# Side-chain edits at the interface of a nanobody and a spore coat protein U domain

The target is a spore coat protein U domain-containing protein from Chitinophagaceae.

Target sequence: MKKILFAALALAGTFQMAQANTLTINNLTNCTLRCGISYYGDVMVPPGLSTYTSTPGNDISSLKLEFLAVNGSYLQLVSGITPSYSSGAGMPSPVCPTPMGYLTLSWAQASPTANATMIIF

Starting nanobody (VHH), numbered sequentially along the chain: EVQLVESGGGLVQAGGSLRLSCAASGSDIIRADSRWYRQAPGKQRELVASILLGGYTNYVDSVKGRFTISRDNAENTLYLQMNSLKPEDTAVYYCWDFIFGGGSGAYWGQGTQVTVSS

Predicted structure:
Amino acid sequence: MKKILFAALALAGTFQMAQANTLTINNLTNCTLRCGISYYGDVMVPPGLSTYTSTPGNDISSLKLEFLAVNGSYLQLVSGITPSYSSGAGMPSPVCPTPMGYLTLSWAQASPTANATMIIF
Amino acid sequence: EVQLVESGGGLVQAGGSLRLSCAASGSDIIRADSRWYRQAPGKQRELVASILLGGYTNYVDSVKGRFTISRDNAENTLYLQMNSLKPEDTAVYYCWDFIFGGGSGAYWGQGTQVTVSS
Repeated sequence: MKKILFAALALAGTFQMAQANTLTINNLTNCTLRCGISYYGDVMVPPGLSTYTSTPGNDISSLKLEFLAVNGSYLQLVSGITPSYSSGAGMPSPVCPTPMGYLTLSWAQASPTANATMIIF
Repeated sequence: EVQLVESGGGLVQAGGSLRLSCAASGSDIIRADSRWYRQAPGKQRELVASILLGGYTNYVDSVKGRFTISRDNAENTLYLQMNSLKPEDTAVYYCWDFIFGGGSGAYWGQGTQVTVSS
């Protein structure tokens, strides 16, 4: 009788590397905007699409937008997985003109580790 | 300039409780991601708990159900409530934050000693 060969599937216990996530910003204004992105740092976000990738284990989940207002103050809006909507309506207007006269951030992210998208308008 | 200062460490009997605090100095800052780390003698610093701007929390398995991370945004203070303490929890505890401020960046506190006697 031949030996019964058990095919032992010896998958070595591999630790999955944490995946980076990506923030895609669609800046629908004609303004280049200073933003602080969680874990990523400070960036200047030009009109149109921009993409920012985190480092593994440091997933992006929030952003601060800073702008110079017509009254000479630097003001800020914060958005992320929460709060996912942030509006500058009722604040002094940005020096850089926008169609609405204020800035709005709209953020979409399914979970803290998922990829994120944000629209600035 | 942002500074992080931990307090609330000390000596406690096993089964006891401590509450750590981490005050952040500075005006017009936002703590985007806040963490507690610990380092036991002869070991690498390890993540204990984290809290994101939106209130999402995460814990290392060994502290789940015993430790609670929280934040008081009005006082700019991060907390770690530590219950049912074990000798294995003995370490220097550090707060860490990613902060939106005049420039965005990460900061460490200097640490507070927690000692749990059996």

All structures are computer models, and every effect on binding is predicted from them rather than measured.

## CDR3 and the target strands

The first variant changes Gly103 to Lys in the binder's CDR3 and comes out ahead of the starting design in the prediction. Like the glycine, the lysine only grazes target Asp42, while binder Phe98 gains packing against target Ile37. A positive charge near the aspartate may be favorable, although no salt bridge is modelled. This variant becomes the reference, the best design so far and the one on which the next edit is made.

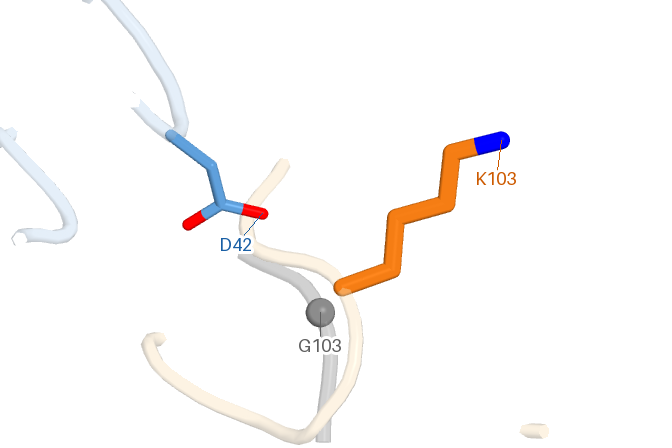
Gly103 to Lys beside target Asp42, with the old side chain in gray, the new one in orange and the target in blue. Only one of the repeated predictions is pictured each time, with dashes for its possible hydrogen bonds; a bond that most other predictions lack is treated as absent in the text.

Changing the adjacent Gly102 to Pro is predicted to be severely damaging. The glycine lightly brushes target Arg34 and Asp42, whereas the proline variant cannot be placed reliably on the target. Proline restricts the backbone and removes its amide hydrogen, either of which could upset this loop. Gly102 stays.

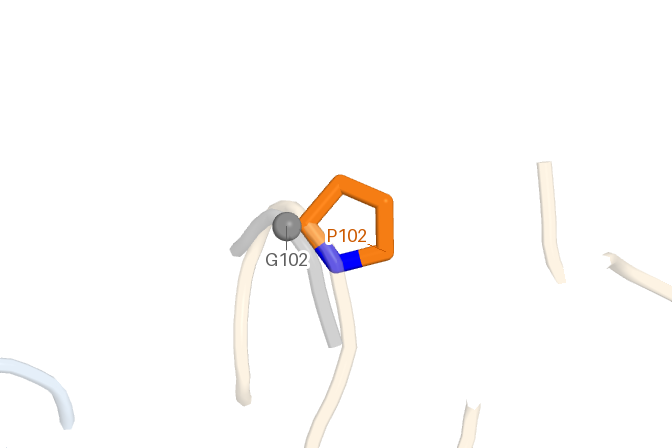
Gly102 to Pro, with no target residue near enough to be drawn.

The next CDR3 edit, Gly101 to Asp, falls far behind the reference in the prediction. Gly101 makes a backbone hydrogen bond to target Lys64. Although an aspartate could in principle pair with that lysine, no dependable complex emerges, perhaps because the loop needs glycine's small size or conformational freedom. The edit is dropped.

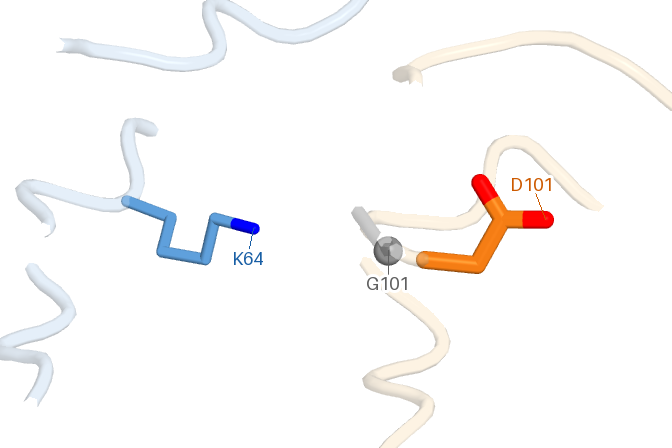
Gly101 to Asp, shown with target Lys64.

Phe98 to Tyr, also in CDR3, is expected to hurt. The phenylalanine lies against target Ile37, Ser38 and Tyr39. Tyrosine keeps the packing on Ser38 and Tyr39 and forms hydrogen bonds to the target backbone at Ile37 and Gly41, but no longer packs against Ile37. Binder Arg35 also loses its hydrogen bonds to target Asn58 and the backbone of Gly57. Accommodating the hydroxyl appears to cost more than its new bonds return, and Phe98 is retained.

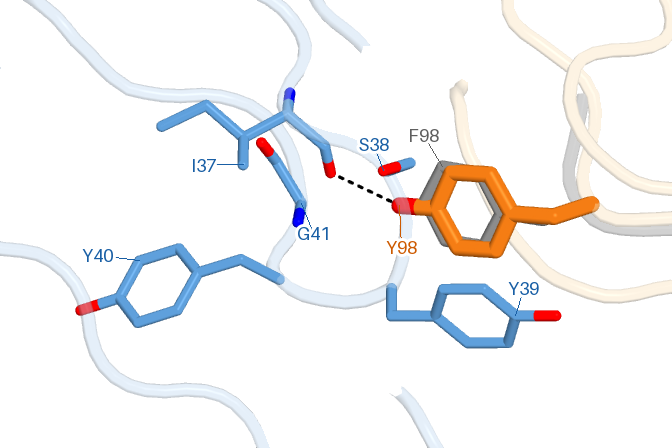
Phe98 to Tyr alongside the target segment from Ile37 to Gly41.

## CDR2 and the target loops

In CDR2, the variant carrying Gly54 to Asn comes out far behind in the prediction. Gly54 makes only glancing contact with target Thr82, yet with asparagine there the binding arrangement becomes uncertain. A residue can evidently matter while touching little, possibly by leaving space or permitting a tight turn. The reference is unchanged.

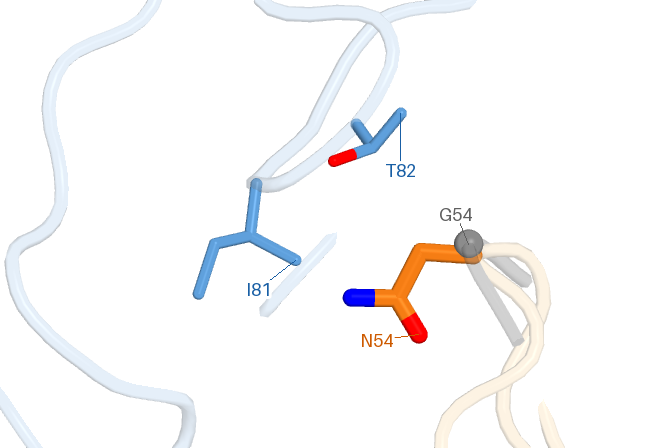
Gly54 to Asn near target Ile81 and Thr82.

Changing Tyr56 to Arg in the same loop is expected to hurt greatly. The tyrosine rests against target Ile81 and Pro112, and the arginine variant yields no trustworthy complex. A flexible, charged side chain is probably a poor substitute for a flat ring on this nonpolar patch, and the edit is set aside.

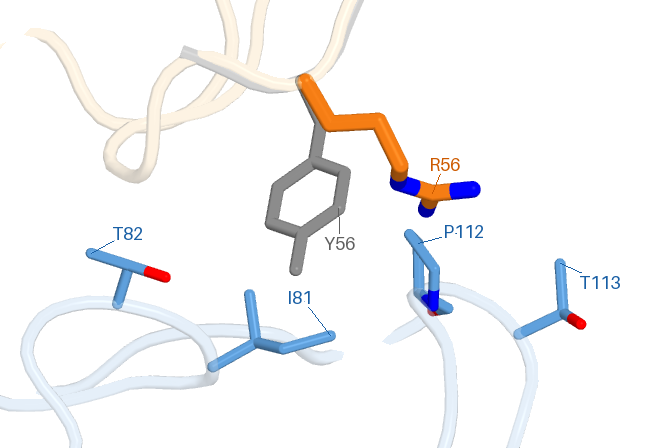
Tyr56 to Arg, overlaid on the reference pose, with target Ile81, Thr82, Pro112 and Thr113.

Tyr56 to Phe is predicted to be tolerated, finishing about level with the reference. Phenylalanine covers target Ile81 and Pro112 just as tyrosine does, which suggests that the ring supplies the useful contact and the hydroxyl adds little. With no clear gain, the reference keeps Tyr56.

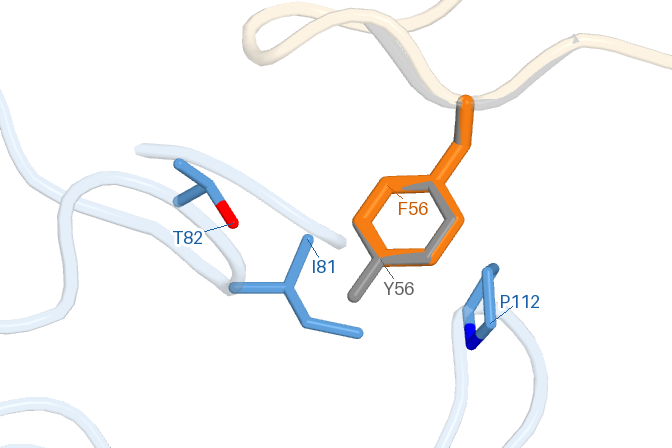
Tyr56 to Phe with target Ile81, Thr82 and Pro112.

Another CDR2 edit, Gly54 to Leu, is predicted to be highly damaging and is discarded. The glycine's faint contact with target Thr82 gives way to a complex that cannot be modelled with confidence. Since nonpolar leucine fares like polar asparagine, polarity alone is unlikely to be the difficulty.

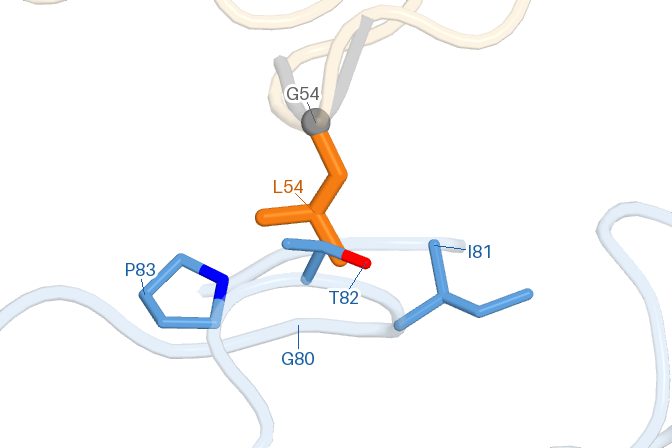
Gly54 to Leu, superimposed on the reference pose, beside target Gly80 to Pro83.

With Gly54 to Arg, the design again comes out far behind in the prediction. No credible placement is found, so there are no new contacts to compare with the glycine's approach to target Thr82. A long, flexible, charged side chain seems no easier to accommodate, and the glycine remains.

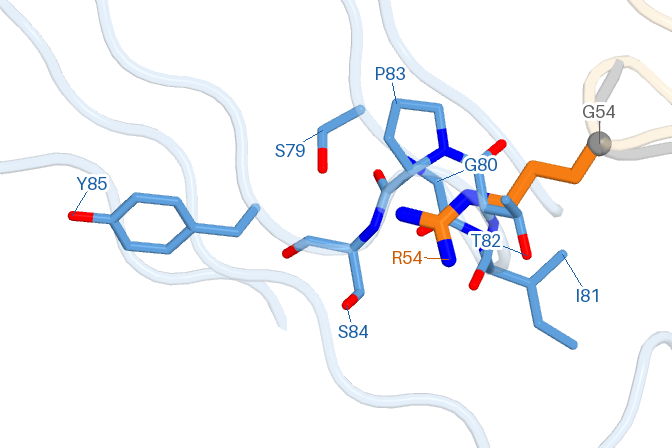
Gly54 to Arg, laid onto the reference pose, with target Ser79 to Tyr85.

Gly54 to Phe is likewise expected to hurt severely and is not kept. It too leaves the binder without a settled position on the target. The shared result for amide, aliphatic, charged and aromatic side chains suggests that there is little room beside target Thr82, or that CDR2 needs a backbone shape that favors glycine.

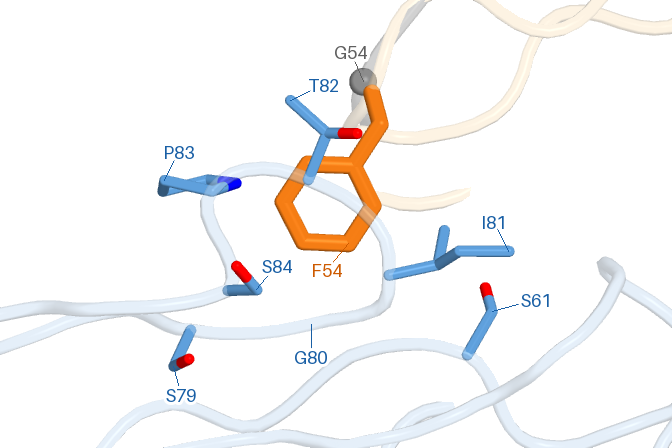
Gly54 to Phe, placed on the reference pose, with target Ser61 and Ser79 to Ser84.

Changing Leu52 to Thr, earlier in CDR2, is predicted to be advantageous. Leucine packs against target Pro112, whereas the smaller threonine gives up that contact and only skims target Ser61. The contacts do not explain the gain, though a compact polar residue may sit more comfortably here. Thr52 joins Lys103 in the new reference.

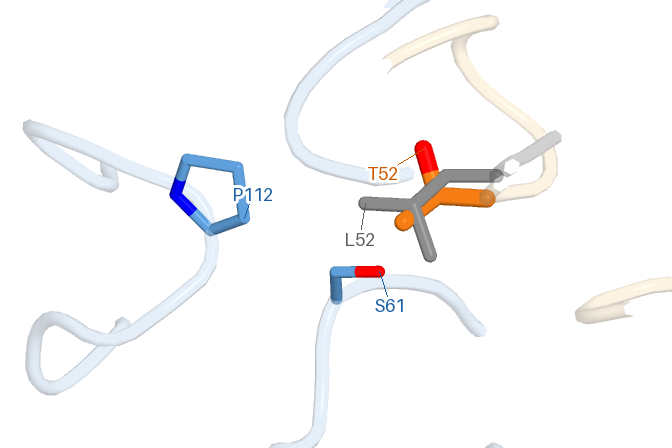
Leu52 to Thr with target Ser61 and Pro112.

## The surroundings of target Tyr39

At the base of CDR3, Trp96 to Leu puts the design far behind in the prediction. The tryptophan lies against target Tyr39, and the leucine variant has no reliable bound arrangement. Leucine is also hydrophobic, so the loss probably reflects the size and shape of the indole ring. Trp96 is kept.

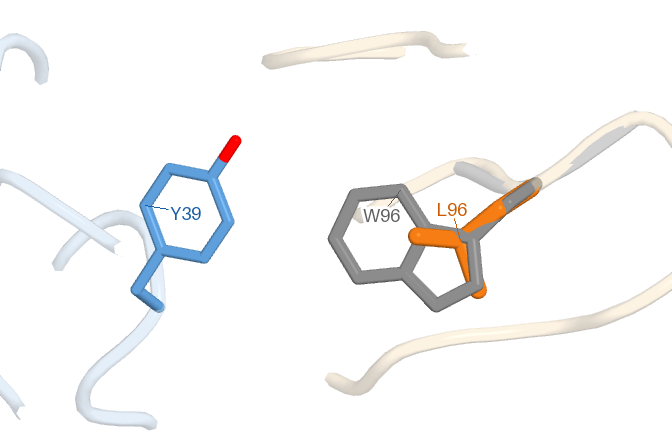
Trp96 to Leu, overlaid on the reference pose, next to target Tyr39.

The CDR1 edit Arg35 to His is predicted to be very damaging. Arginine packs against target Tyr39 and forms hydrogen bonds with Tyr39, Asn58 and the backbone of Gly57. With histidine, the model of the complex is uncertain. The shorter, usually neutral side chain presumably cannot span this network, and Arg35 stays.

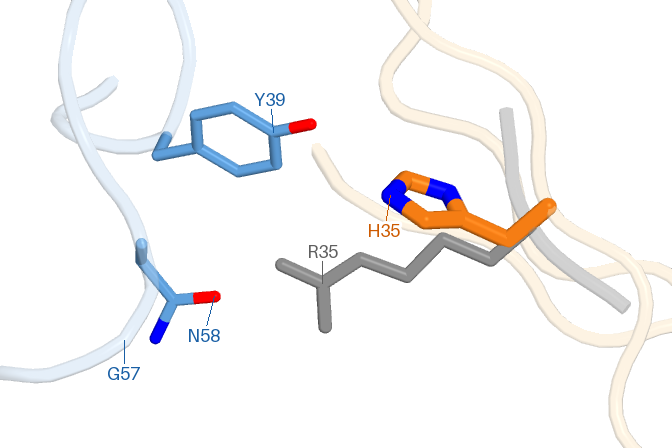
Arg35 to His with target Tyr39, Gly57 and Asn58.

## The flanks of CDR3 and CDR1

Gly105 to Arg, in CDR3, is expected to help. Neither residue holds a steady contact with the target, but the neighboring binder Ser104 gains packing against target Gly41. The benefit may therefore be indirect, arising from a shift in how the loop sits. Arg105 is carried into the reference.

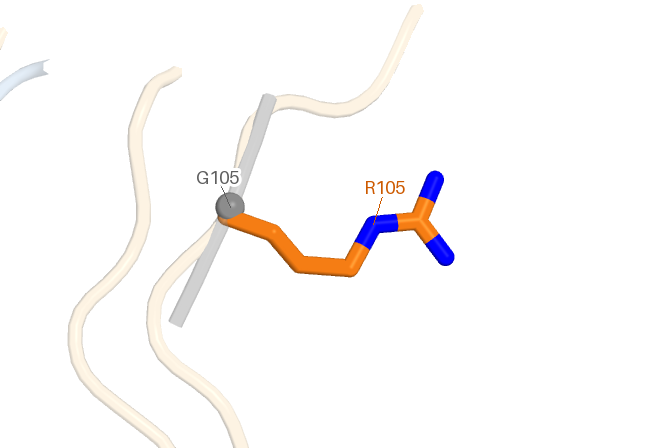
Gly105 to Arg, with no target residue within drawing range.

The variant with Arg31 to Ile in CDR1 comes out ahead in the prediction. Position 31 has no persistent target contact before or after the edit, so the contacts leave this result unexplained. The reference now includes Ile31.

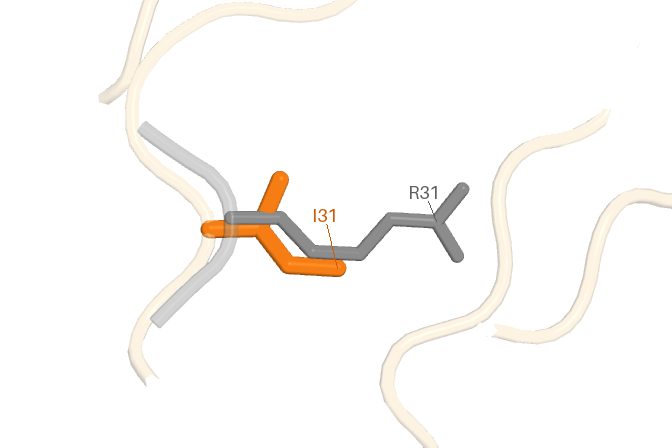
Arg31 to Ile, with no target residue close enough to appear.

In CDR3, changing Ser104 to Asp is predicted to be strongly damaging. Serine packs against target Gly41 and makes both backbone and side-chain hydrogen bonds to target Asp42. Aspartate keeps the backbone bond, packs against target Gly36 and Asp42, and gains a salt bridge with target Lys64. However, it loses the side-chain hydrogen bond and brings its negative charge close to that of Asp42, while binder Phe100 loses its packing on target Ile37. Repulsion and lost contacts plausibly outweigh the salt bridge, and Ser104 is retained.

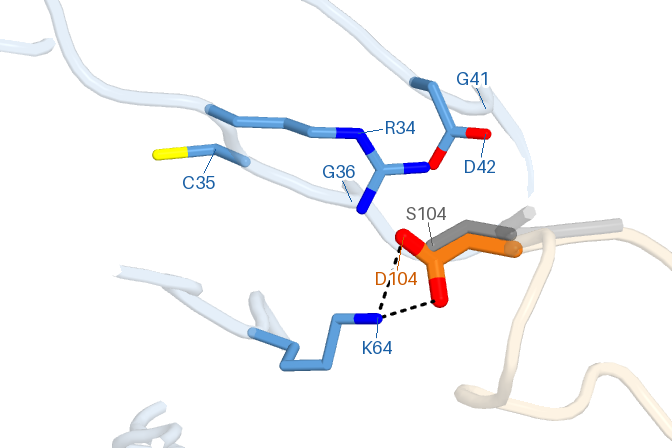
Ser104 to Asp among target Arg34, Cys35, Gly36, Gly41, Asp42 and Lys64.

## The interface as a whole

The best design combines Arg31 to Ile, Leu52 to Thr, Gly103 to Lys and Gly105 to Arg. It comes out far ahead of the starting nanobody in the prediction, and its interface is modelled with confidence.

Final sequence: EVQLVESGGGLVQAGGSLRLSCAASGSDIIIADSRWYRQAPGKQRELVASITLGGYTNYVDSVKGRFTISRDNAENTLYLQMNSLKPEDTAVYYCWDFIFGGKSRAYWGQGTQVTVSS

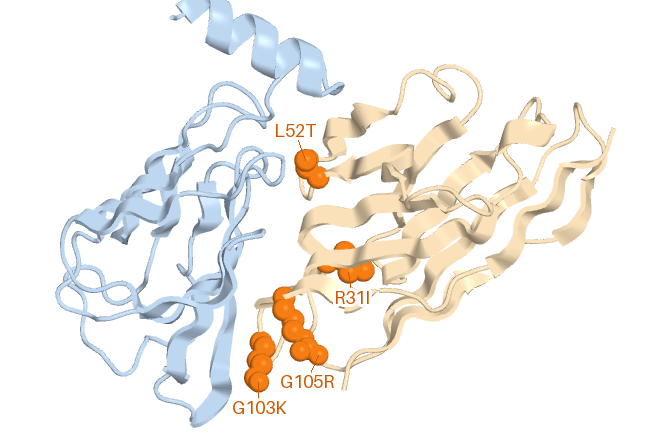
The final complex, with the target in pale blue, the binder in pale orange and the side chains that differ from the start as orange spheres.

The predictions favor a binder that surrounds target Tyr39 with the aromatic rings of Trp96 and Phe98 and the hydrogen-bonding side chains of Asp33 and Arg35, the arginine also reaching target Gly57 and Asn58. Binder Phe100 covers target Gly36 to Ser38 and Ser62 to Lys64, and binder Leu53 rests on Ser62, although Asp33, Leu53 and Phe100 are untested by edits. Against target Ile81 and Pro112, binder position 56 is best served by an aromatic ring, either Tyr or Phe.

Small residues are favored elsewhere in the binder: glycine at position 54, glycines at 101 and 102 making backbone hydrogen bonds to target Lys64 and Arg34 respectively, and a neutral serine at 104 bonding to target Asp42. The predictions argue against replacing these glycines, shortening Arg35 or Trp96, adding a hydroxyl to Phe98, or placing a negative charge beside target Asp42. The predicted gains come from Ile31, Thr52, Lys103 and Arg105, which touch the target lightly or not at all and leave the central contacts intact.